Designing a helical minibinder against an abortive infection protein-like domain

A histidine sits at one end of this binding site, offering a ring to pack against and nitrogens to hydrogen bond with. Beside it runs a strip of small and hydrophobic side chains, bordered by charged ones. The target is an abortive infection protein-like C-terminal domain-containing protein from Micrococcales, possibly just one domain of it. Every structure and outcome here is computed, and none rests on a binding measurement.

Target sequence: MGNRCVGVLEALSAHVYDPAVHCPPGATVPPVDRTDIRIGAYIDQRLPGKSNEELRGLTKKASALSHKMKHSPKADRTTTGITADAVILLANILRRLEDG

Starting binder, a minibinder of 86 residues: DEKEIEESEKILEKYLKKLKEIVKESKGSKFMREIYNKYLKDFEEALEALKKLKNSKSKKDKKKAKWYRIDLLIYKEIMEKLYENE

In silico complex, binder last:
């Protein structure tokens, strides 16, 4: 029997994304594998406006690095470590936003 | 539900076994071995925390459990990626 593993980005996306909240009326719901779009929509919804510009930007950059790690070919040890820290930062931010 | 929890625990114990194998088989530097041991410890601690929430019906505890499951995936994927680049 095949072993099916849900990746971190898929788990994060599935946890925070709700089409009823994050998909505009009339728009197409992003596919489940477009975790970048789904997480981005959550970030935009939870961190709206100018007052959140820096935190929204930080969170989106952490998401971008996290997605890059998923698709990156071999990277050196330093880049891999920094990208891993970005994944942890992303998850911690999303968790705190859910609680706020 | 209890069926989903039991299947999840089985999968997570499998991941734990794989992470222990990484620590055992790694030929990395002392620094890398310290990093692997850190993530393994983080994984073990989160797994124990998740197990303590197994029977809670609290909405708050169920949310915590979902985040612990995400934490476990994070530690596993980080260790596996670091090991792949060794």
């Amino acid at each position: 029997m095949g072993n099916r593993c849900v990746g971190v980005l898929e788990a994060l996306s599935a946890h925070v994304y709700d089409p009823a909240v994050h998909c505009p009326p009339g728009a197409t719901v992003p596919p489940v594998d477009r975790t970048d779009i789904r997480i981005g929509a959550y970030i935009d919804q939870r961190l709206p406006g100018k007052s959140n510009e820096e935190l929204r930007g930080l969170t989106k950059k952490a998401s971008a690095l996290s997605h890059k790690m998923k698709h990156s070919p071999k990277a050196d040890r330093t880049t891999t470590g920094i990208t891993a820290d970005a994944v942890i930062l992303l998850a911690n931010i999303l968790r705190r936003l859910e609680d706020g | 539900d209890e069926k989903e929890i039991e299947e999840s625990e089985k999968i997570l114990e499998k991941y734990l076994k794989k992470l222990k194998e990484i620590v055992k088989e790694s030929k990395g530097s002392k620094f890398m071995r310290e990093i692997y041991n850190k993530y393994l410890k983080d994984f073990e601690e989160a797994l124990e925390a998740l197990k303590k929430l197994k029977n809670s019906k609290s909405k708050k505890d169920k949310k915590k459990a979902k985040w612990y499951r995400i934490d476990l995936l994070i530690y596993k994927e980080i260790m596996e990626k670091l090991y792949e680049n060794e």

The binder lays its third helix along the site. At one end, its Trp67 meets that histidine, the target's His15. In the middle, its Ile70, Ile74 and Ile78 cover the hydrophobic strip, and at the far end its Leu82 and Asn85 reach the target's Thr80. A script chooses the mutations, and each variant is compared with the parent, the best design so far. Mutated residues always belong to the binder.

The first variant changes Leu82 to Asn, and predicted affinity falls. The leucine rests against the target's Thr80, while the asparagine variant yields no reliable model of the complex. A polar amide may be a poor substitute for that nonpolar contact, and the leucine stays.

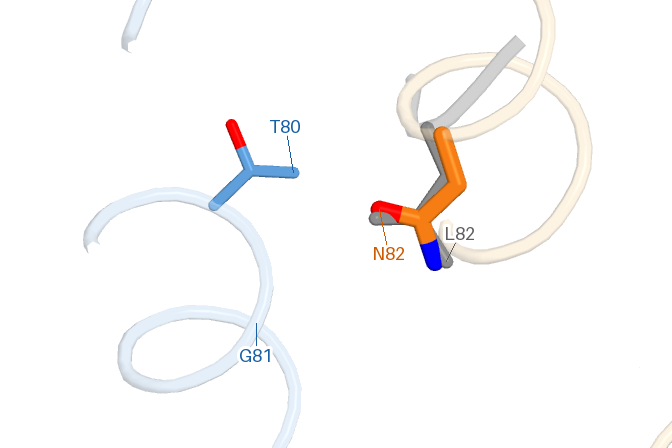
Leu82 to Asn near the target's Thr80 and Gly81, with the old side chain in gray, the new one in orange and target residues in blue. The close-ups each come from a single predicted structure, whose polar contacts are dashed; the text counts only contacts that most of the models share.

With Lys81 to Glu, predicted affinity rises. The lysine lies against the target's Met69, whereas the glutamate forms a salt bridge with the target's Arg4. The binder's Glu84 also pairs with that arginine, and its Leu73 picks up the target's Val8, although its Glu77 loses a hydrogen bond to the Val8 backbone. Replacing a positive charge with a negative one near an arginine is the likely benefit. This becomes the parent.

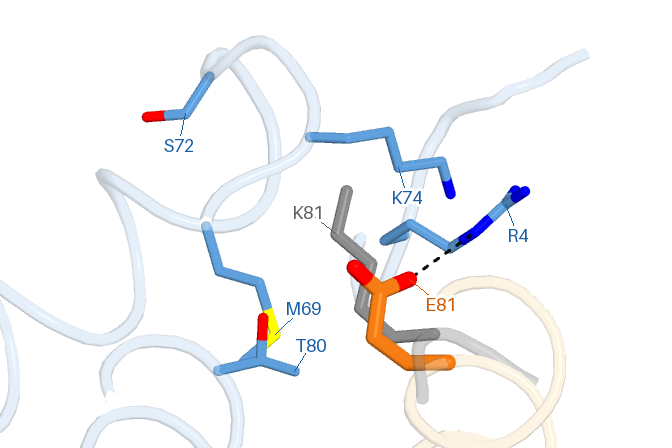
Lys81 to Glu, with the target's Arg4, Met69 and Thr80.

Changing Glu81 to His gives a variant that scores below the parent. Histidine touches the target's Met69 and Thr80 but gives up Arg4, which suggests that a mostly neutral ring cannot make up for the lost charge pairing. Glutamate is kept.

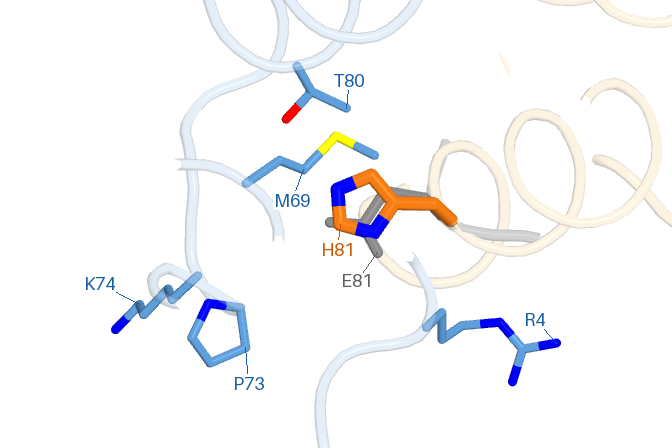
Glu81 to His among the target's Arg4, Met69 and Thr80.

Next comes Leu82 to Phe, which raises predicted affinity. The ring keeps the contact with the target's Thr80 and extends onto Gly81. Glycine has no side chain, so it leaves room that a broad, flat group can plausibly fill. Phe82 is carried forward.

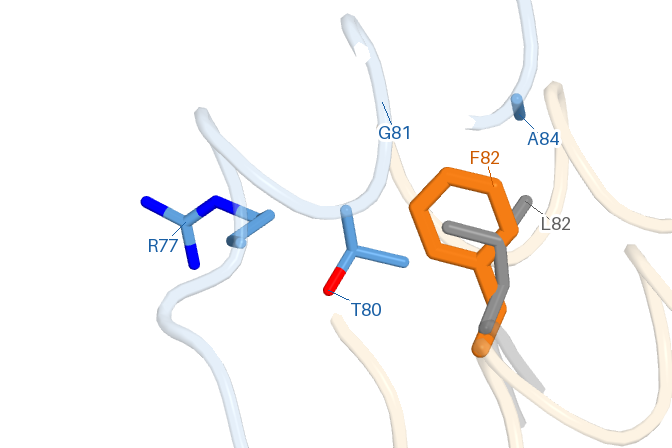
Leu82 to Phe beside the target's Thr80, Gly81 and Ala84.

A variant combining Leu73 to Lys with Glu81 to Gln scores far below the parent. Leu73 covers the target's Gly7 and Val8, while the lysine meets Ala11 instead. Gln81 only grazes the target's Arg4 and Thr80, and the binder's Phe82 slips off Gly81. Lost hydrophobic cover and lost negative charge could each be costly, but their shares cannot be separated. Neither mutation is kept.

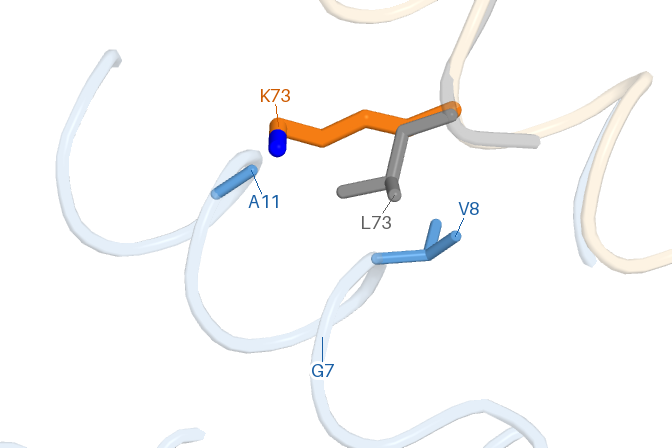
Leu73 to Lys, with the target's Gly7, Val8 and Ala11.

For Ile78 to Phe, predicted affinity falls sharply. Isoleucine sits on the target's Ala84 and Ile88, while phenylalanine keeps Ala84 and trades Ile88 for Cys5 and Val87. Elsewhere, the binder's Glu77 loses the target's Val8 and its Asn85 loses the hydrogen bond to Thr80. In this parent, the bigger side chain may disturb how the helix seats. Ile78 remains.

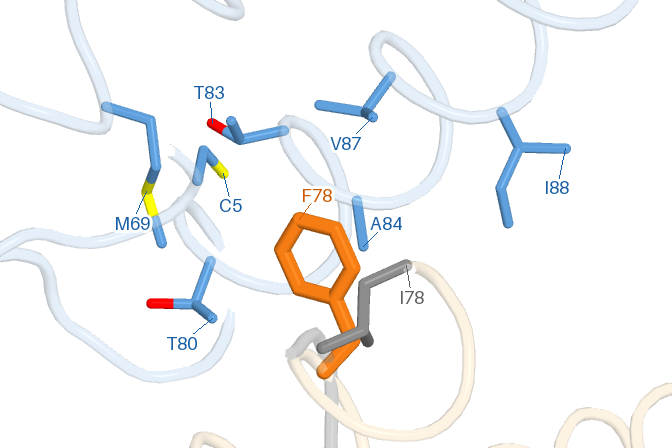
Ile78 to Phe, with the target's Cys5, Ala84, Val87 and Ile88.

Lys18 to Glu together with Glu77 to Thr scores above the parent. Position 18, in the first helix, has no lasting contact with the target in either form. At 77, threonine gives up a salt bridge to the target's Arg4 but packs against both Arg4 and Val8, and a short, uncharged side chain may suit that partly nonpolar spot. The binder's Phe31 also gains the target's Arg77, while its Tyr39 leaves Ile88. Both mutations go forward, with the credit undivided.

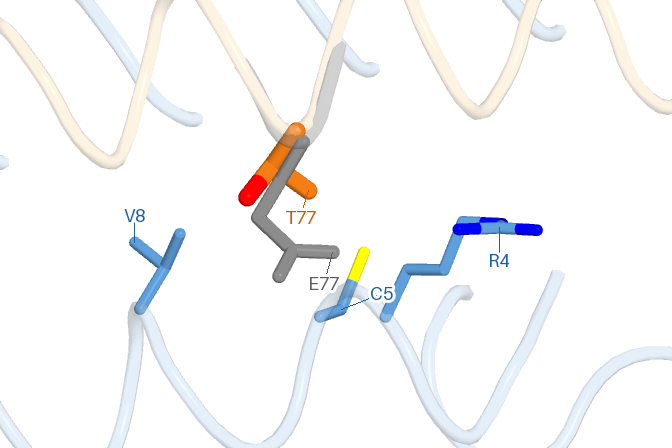
Glu77 to Thr next to the target's Arg4, Cys5 and Val8.

When the mutation is Trp67 to Leu, predicted affinity drops steeply. The tryptophan packs against the target's Leu12, His15, Val16, Leu94, Arg95 and Glu98, and hydrogen bonds to His15 and Glu98. With leucine, the binder cannot be placed with confidence. Leucine is hydrophobic too, but presumably lacks the necessary reach, and its side chain forms no hydrogen bonds. Trp67 stays.

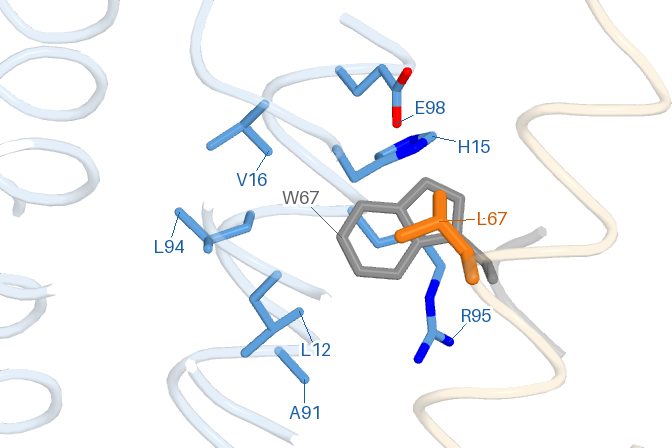
Trp67 to Leu, surrounded by the target's Leu12, His15, Val16, Leu94, Arg95 and Glu98.

Pairing Thr77 to Ile with Glu84 to Arg puts the variant well below the parent. Isoleucine retains the target's Arg4 and Val8 and adds Cys5. Arg84 loses the glutamate's salt bridge to Arg4 and touches the target's Met1 instead. Repulsion between the arginines is a reasonable suspect, though crowding at 77 could contribute. Both are discarded.

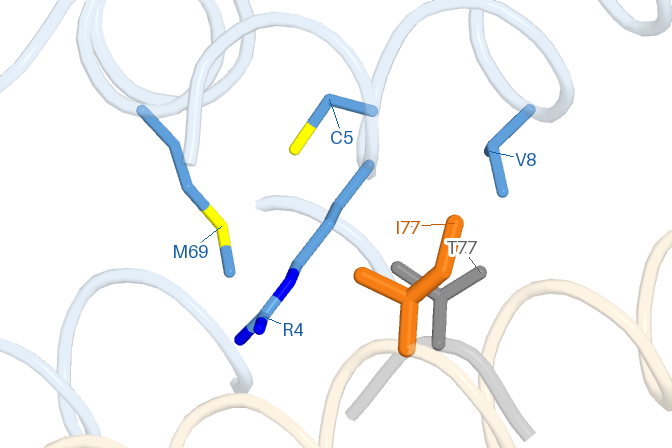
Thr77 to Ile, with the target's Arg4, Cys5 and Val8.

Predicted affinity rises with Lys63 to Arg. In this parent the lysine hardly reaches the target's Glu98, while arginine packs against it and forms a salt bridge. The charge is the same, so the longer reach and broad guanidinium group probably matter. The binder's Met32 loses the target's Arg77, but the variant becomes the parent.

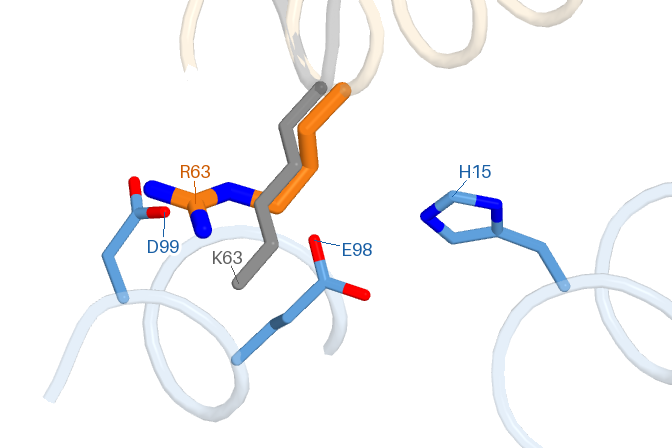
Lys63 to Arg near the target's His15, Glu98 and Asp99.

Asp71 to Tyr and Asn85 to Leu, made together, also lift predicted affinity. Asp71 forms a salt bridge with the target's Arg95. Tyrosine instead lies on Ala91 and hydrogen bonds to Arg95 and to Asn92, including its backbone. Leu85 exchanges a hydrogen bond to the target's Thr80 for packing across Ala75, Asp76, Arg77 and Thr80. The binder's Met32 also takes Arg77 back from Phe31. Both mutations replace a small polar group with wider coverage, so either or both could be responsible. The pair is adopted.

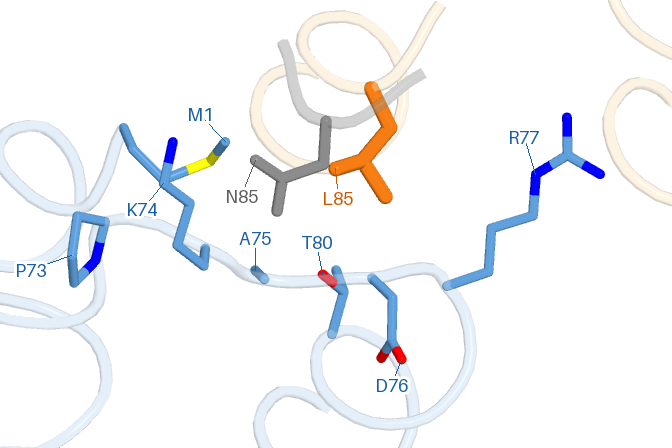
Asn85 to Leu, with the target's Ala75, Asp76, Arg77 and Thr80.

Thr77 to Val scores level with the parent. Valine has nearly the shape of threonine and keeps the target's Arg4 and Val8, though not Cys5. Elsewhere, the binder's Arg63 gains the target's His15 and its Glu81 loses Met69. The threonine hydroxyl seems dispensable, but with no gain, Thr77 is retained.

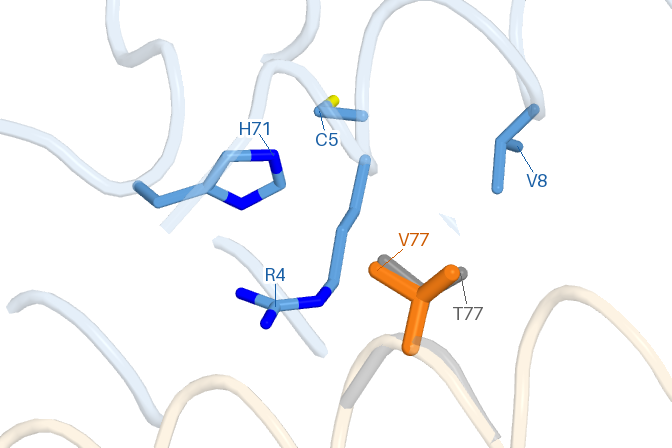
Thr77 to Val beside the target's Arg4, Cys5 and Val8.

In the binder's second helix, Met32 to Leu lowers predicted affinity. Methionine leans on the target's Arg77, which the shorter, branched leucine does not hold. The binder's Phe31 and Glu86 engage that arginine instead, so the contacts explain the loss only in part. Met32 stays.

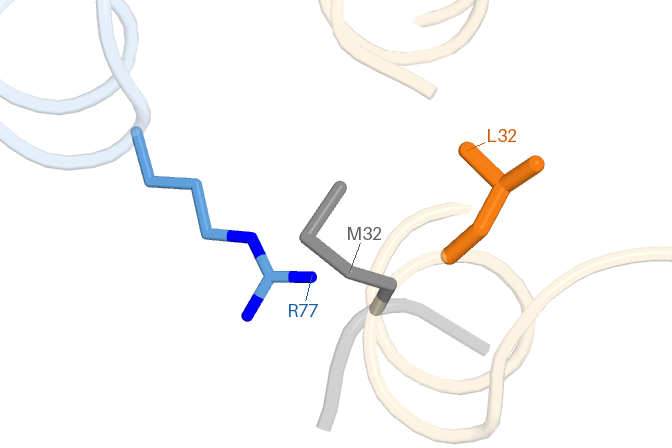
Met32 to Leu and the target's Arg77.

The Tyr75 to Met variant lands far below the parent. Tyrosine only brushes the target's Ile88, and methionine actually packs against it, so the local contact does not explain the result. Elsewhere there are some gains, but the binder's Met32 loses the target's Arg77, Leu73 loses Val8, and Tyr71 loses its hydrogen bond to the Asn92 backbone. Tyr75 may help support the binder's own helices, and it is kept.

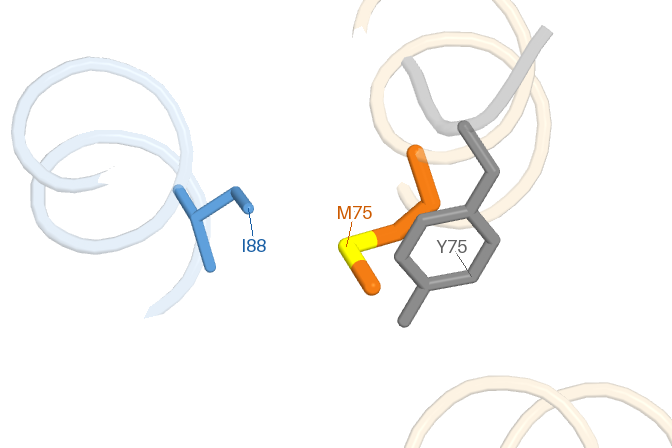
Tyr75 to Met next to the target's Ile88.

With Trp67 to Arg, predicted affinity falls a long way. The tryptophan's packing and hydrogen bonds around the target's His15 give way to a complex that cannot be modelled reliably. Arginine offers length and hydrogen bond donors, while the earlier leucine offers hydrophobicity, and neither suffices. The site appears to favor a large ring that supplies both, so the parent stands.

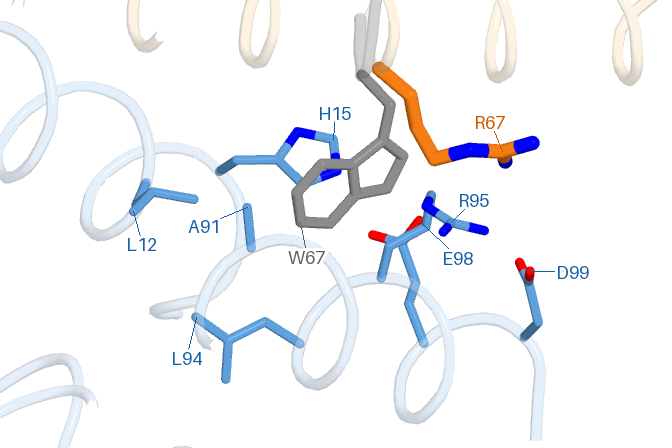
Trp67 to Arg, with the variant laid onto the earlier design's pose near the target's Leu12, His15, Leu94, Arg95 and Glu98.

Ser58 to Asp leaves predicted affinity essentially unchanged. This loop position makes no sustained contact with the target either way. The binder's Tyr71 adds packing on the target's Arg95 and its Glu81 pairs with Arg4, but these distant shifts bring no clear benefit. Ser58 remains.

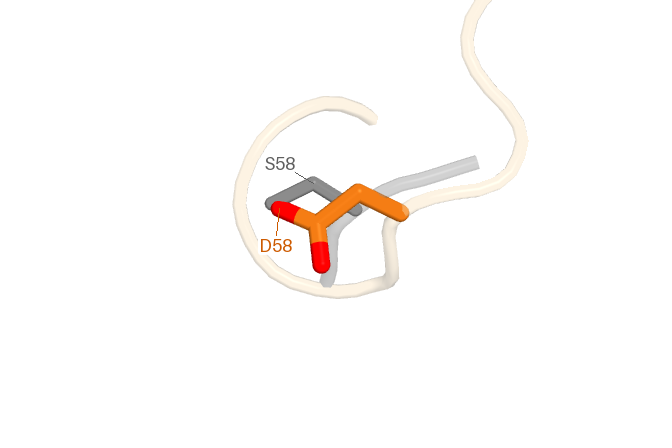
Ser58 to Asp, with no target residue close enough to be drawn.

Ile78 to Phe, tried again on the current parent, scores about even with it. The ring again leaves the target's Ile88, now touching Cys5, Thr83, Ala84 and Val87. The contacts lost the first time involved the binder's Glu77 and Asn85, both since replaced, which may be why the ring is now tolerated. A mutation's effect can depend on its neighbors. Ile78 is kept.

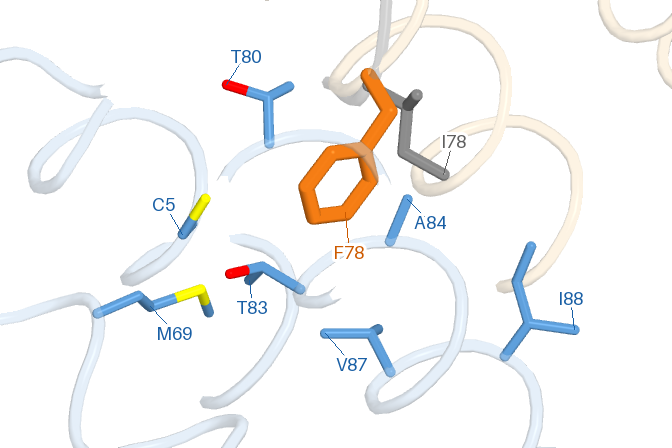
Ile78 to Phe on the later parent, with the target's Cys5, Thr83, Ala84, Val87 and Ile88.

The best design therefore carries Lys18 to Glu, Lys63 to Arg, Asp71 to Tyr, Glu77 to Thr, Lys81 to Glu, Leu82 to Phe and Asn85 to Leu. Its predicted affinity is far above that of the starting binder, and its interface is modelled with confidence.

Final binder: DEKEIEESEKILEKYLKELKEIVKESKGSKFMREIYNKYLKDFEEALEALKKLKNSKSKKDKRKAKWYRIYLLIYKTIMEEFYELE

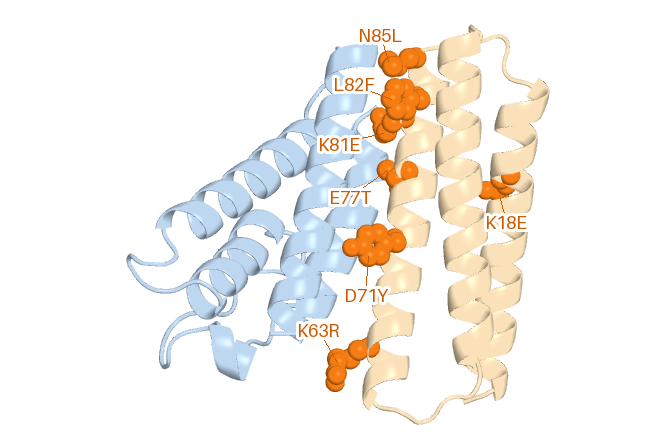
The whole final complex, with the target in pale blue, the binder in pale orange and side chains that differ from the start as orange spheres.

For this target, the predictions favor a helix anchored by tryptophan at binder position 67, against the target's His15 and neighboring leucines. Arg63 lies close by, at the target's Glu98. The binder's Ile70, Leu73, Ile74 and Ile78 provide nonpolar cover for the central strip, with a compact threonine or valine at 77. At the far end, phenylalanine at 82 suits the target's Thr80 and Gly81. Tyr71 and Leu85 are favored as a pair, and Met32 and Tyr75 are best left in place.

Near the target's Arg4, the predictions favor acidic side chains. In the final model, the binder's Glu80 and Glu84 make the salt bridges, while Glu81 rests on the target's Met69. They argue against removing those negative charges or adding positive ones there, against a small polar residue at 82, and against leucine or arginine in place of the tryptophan. Extra bulk at 78 is at best neutral.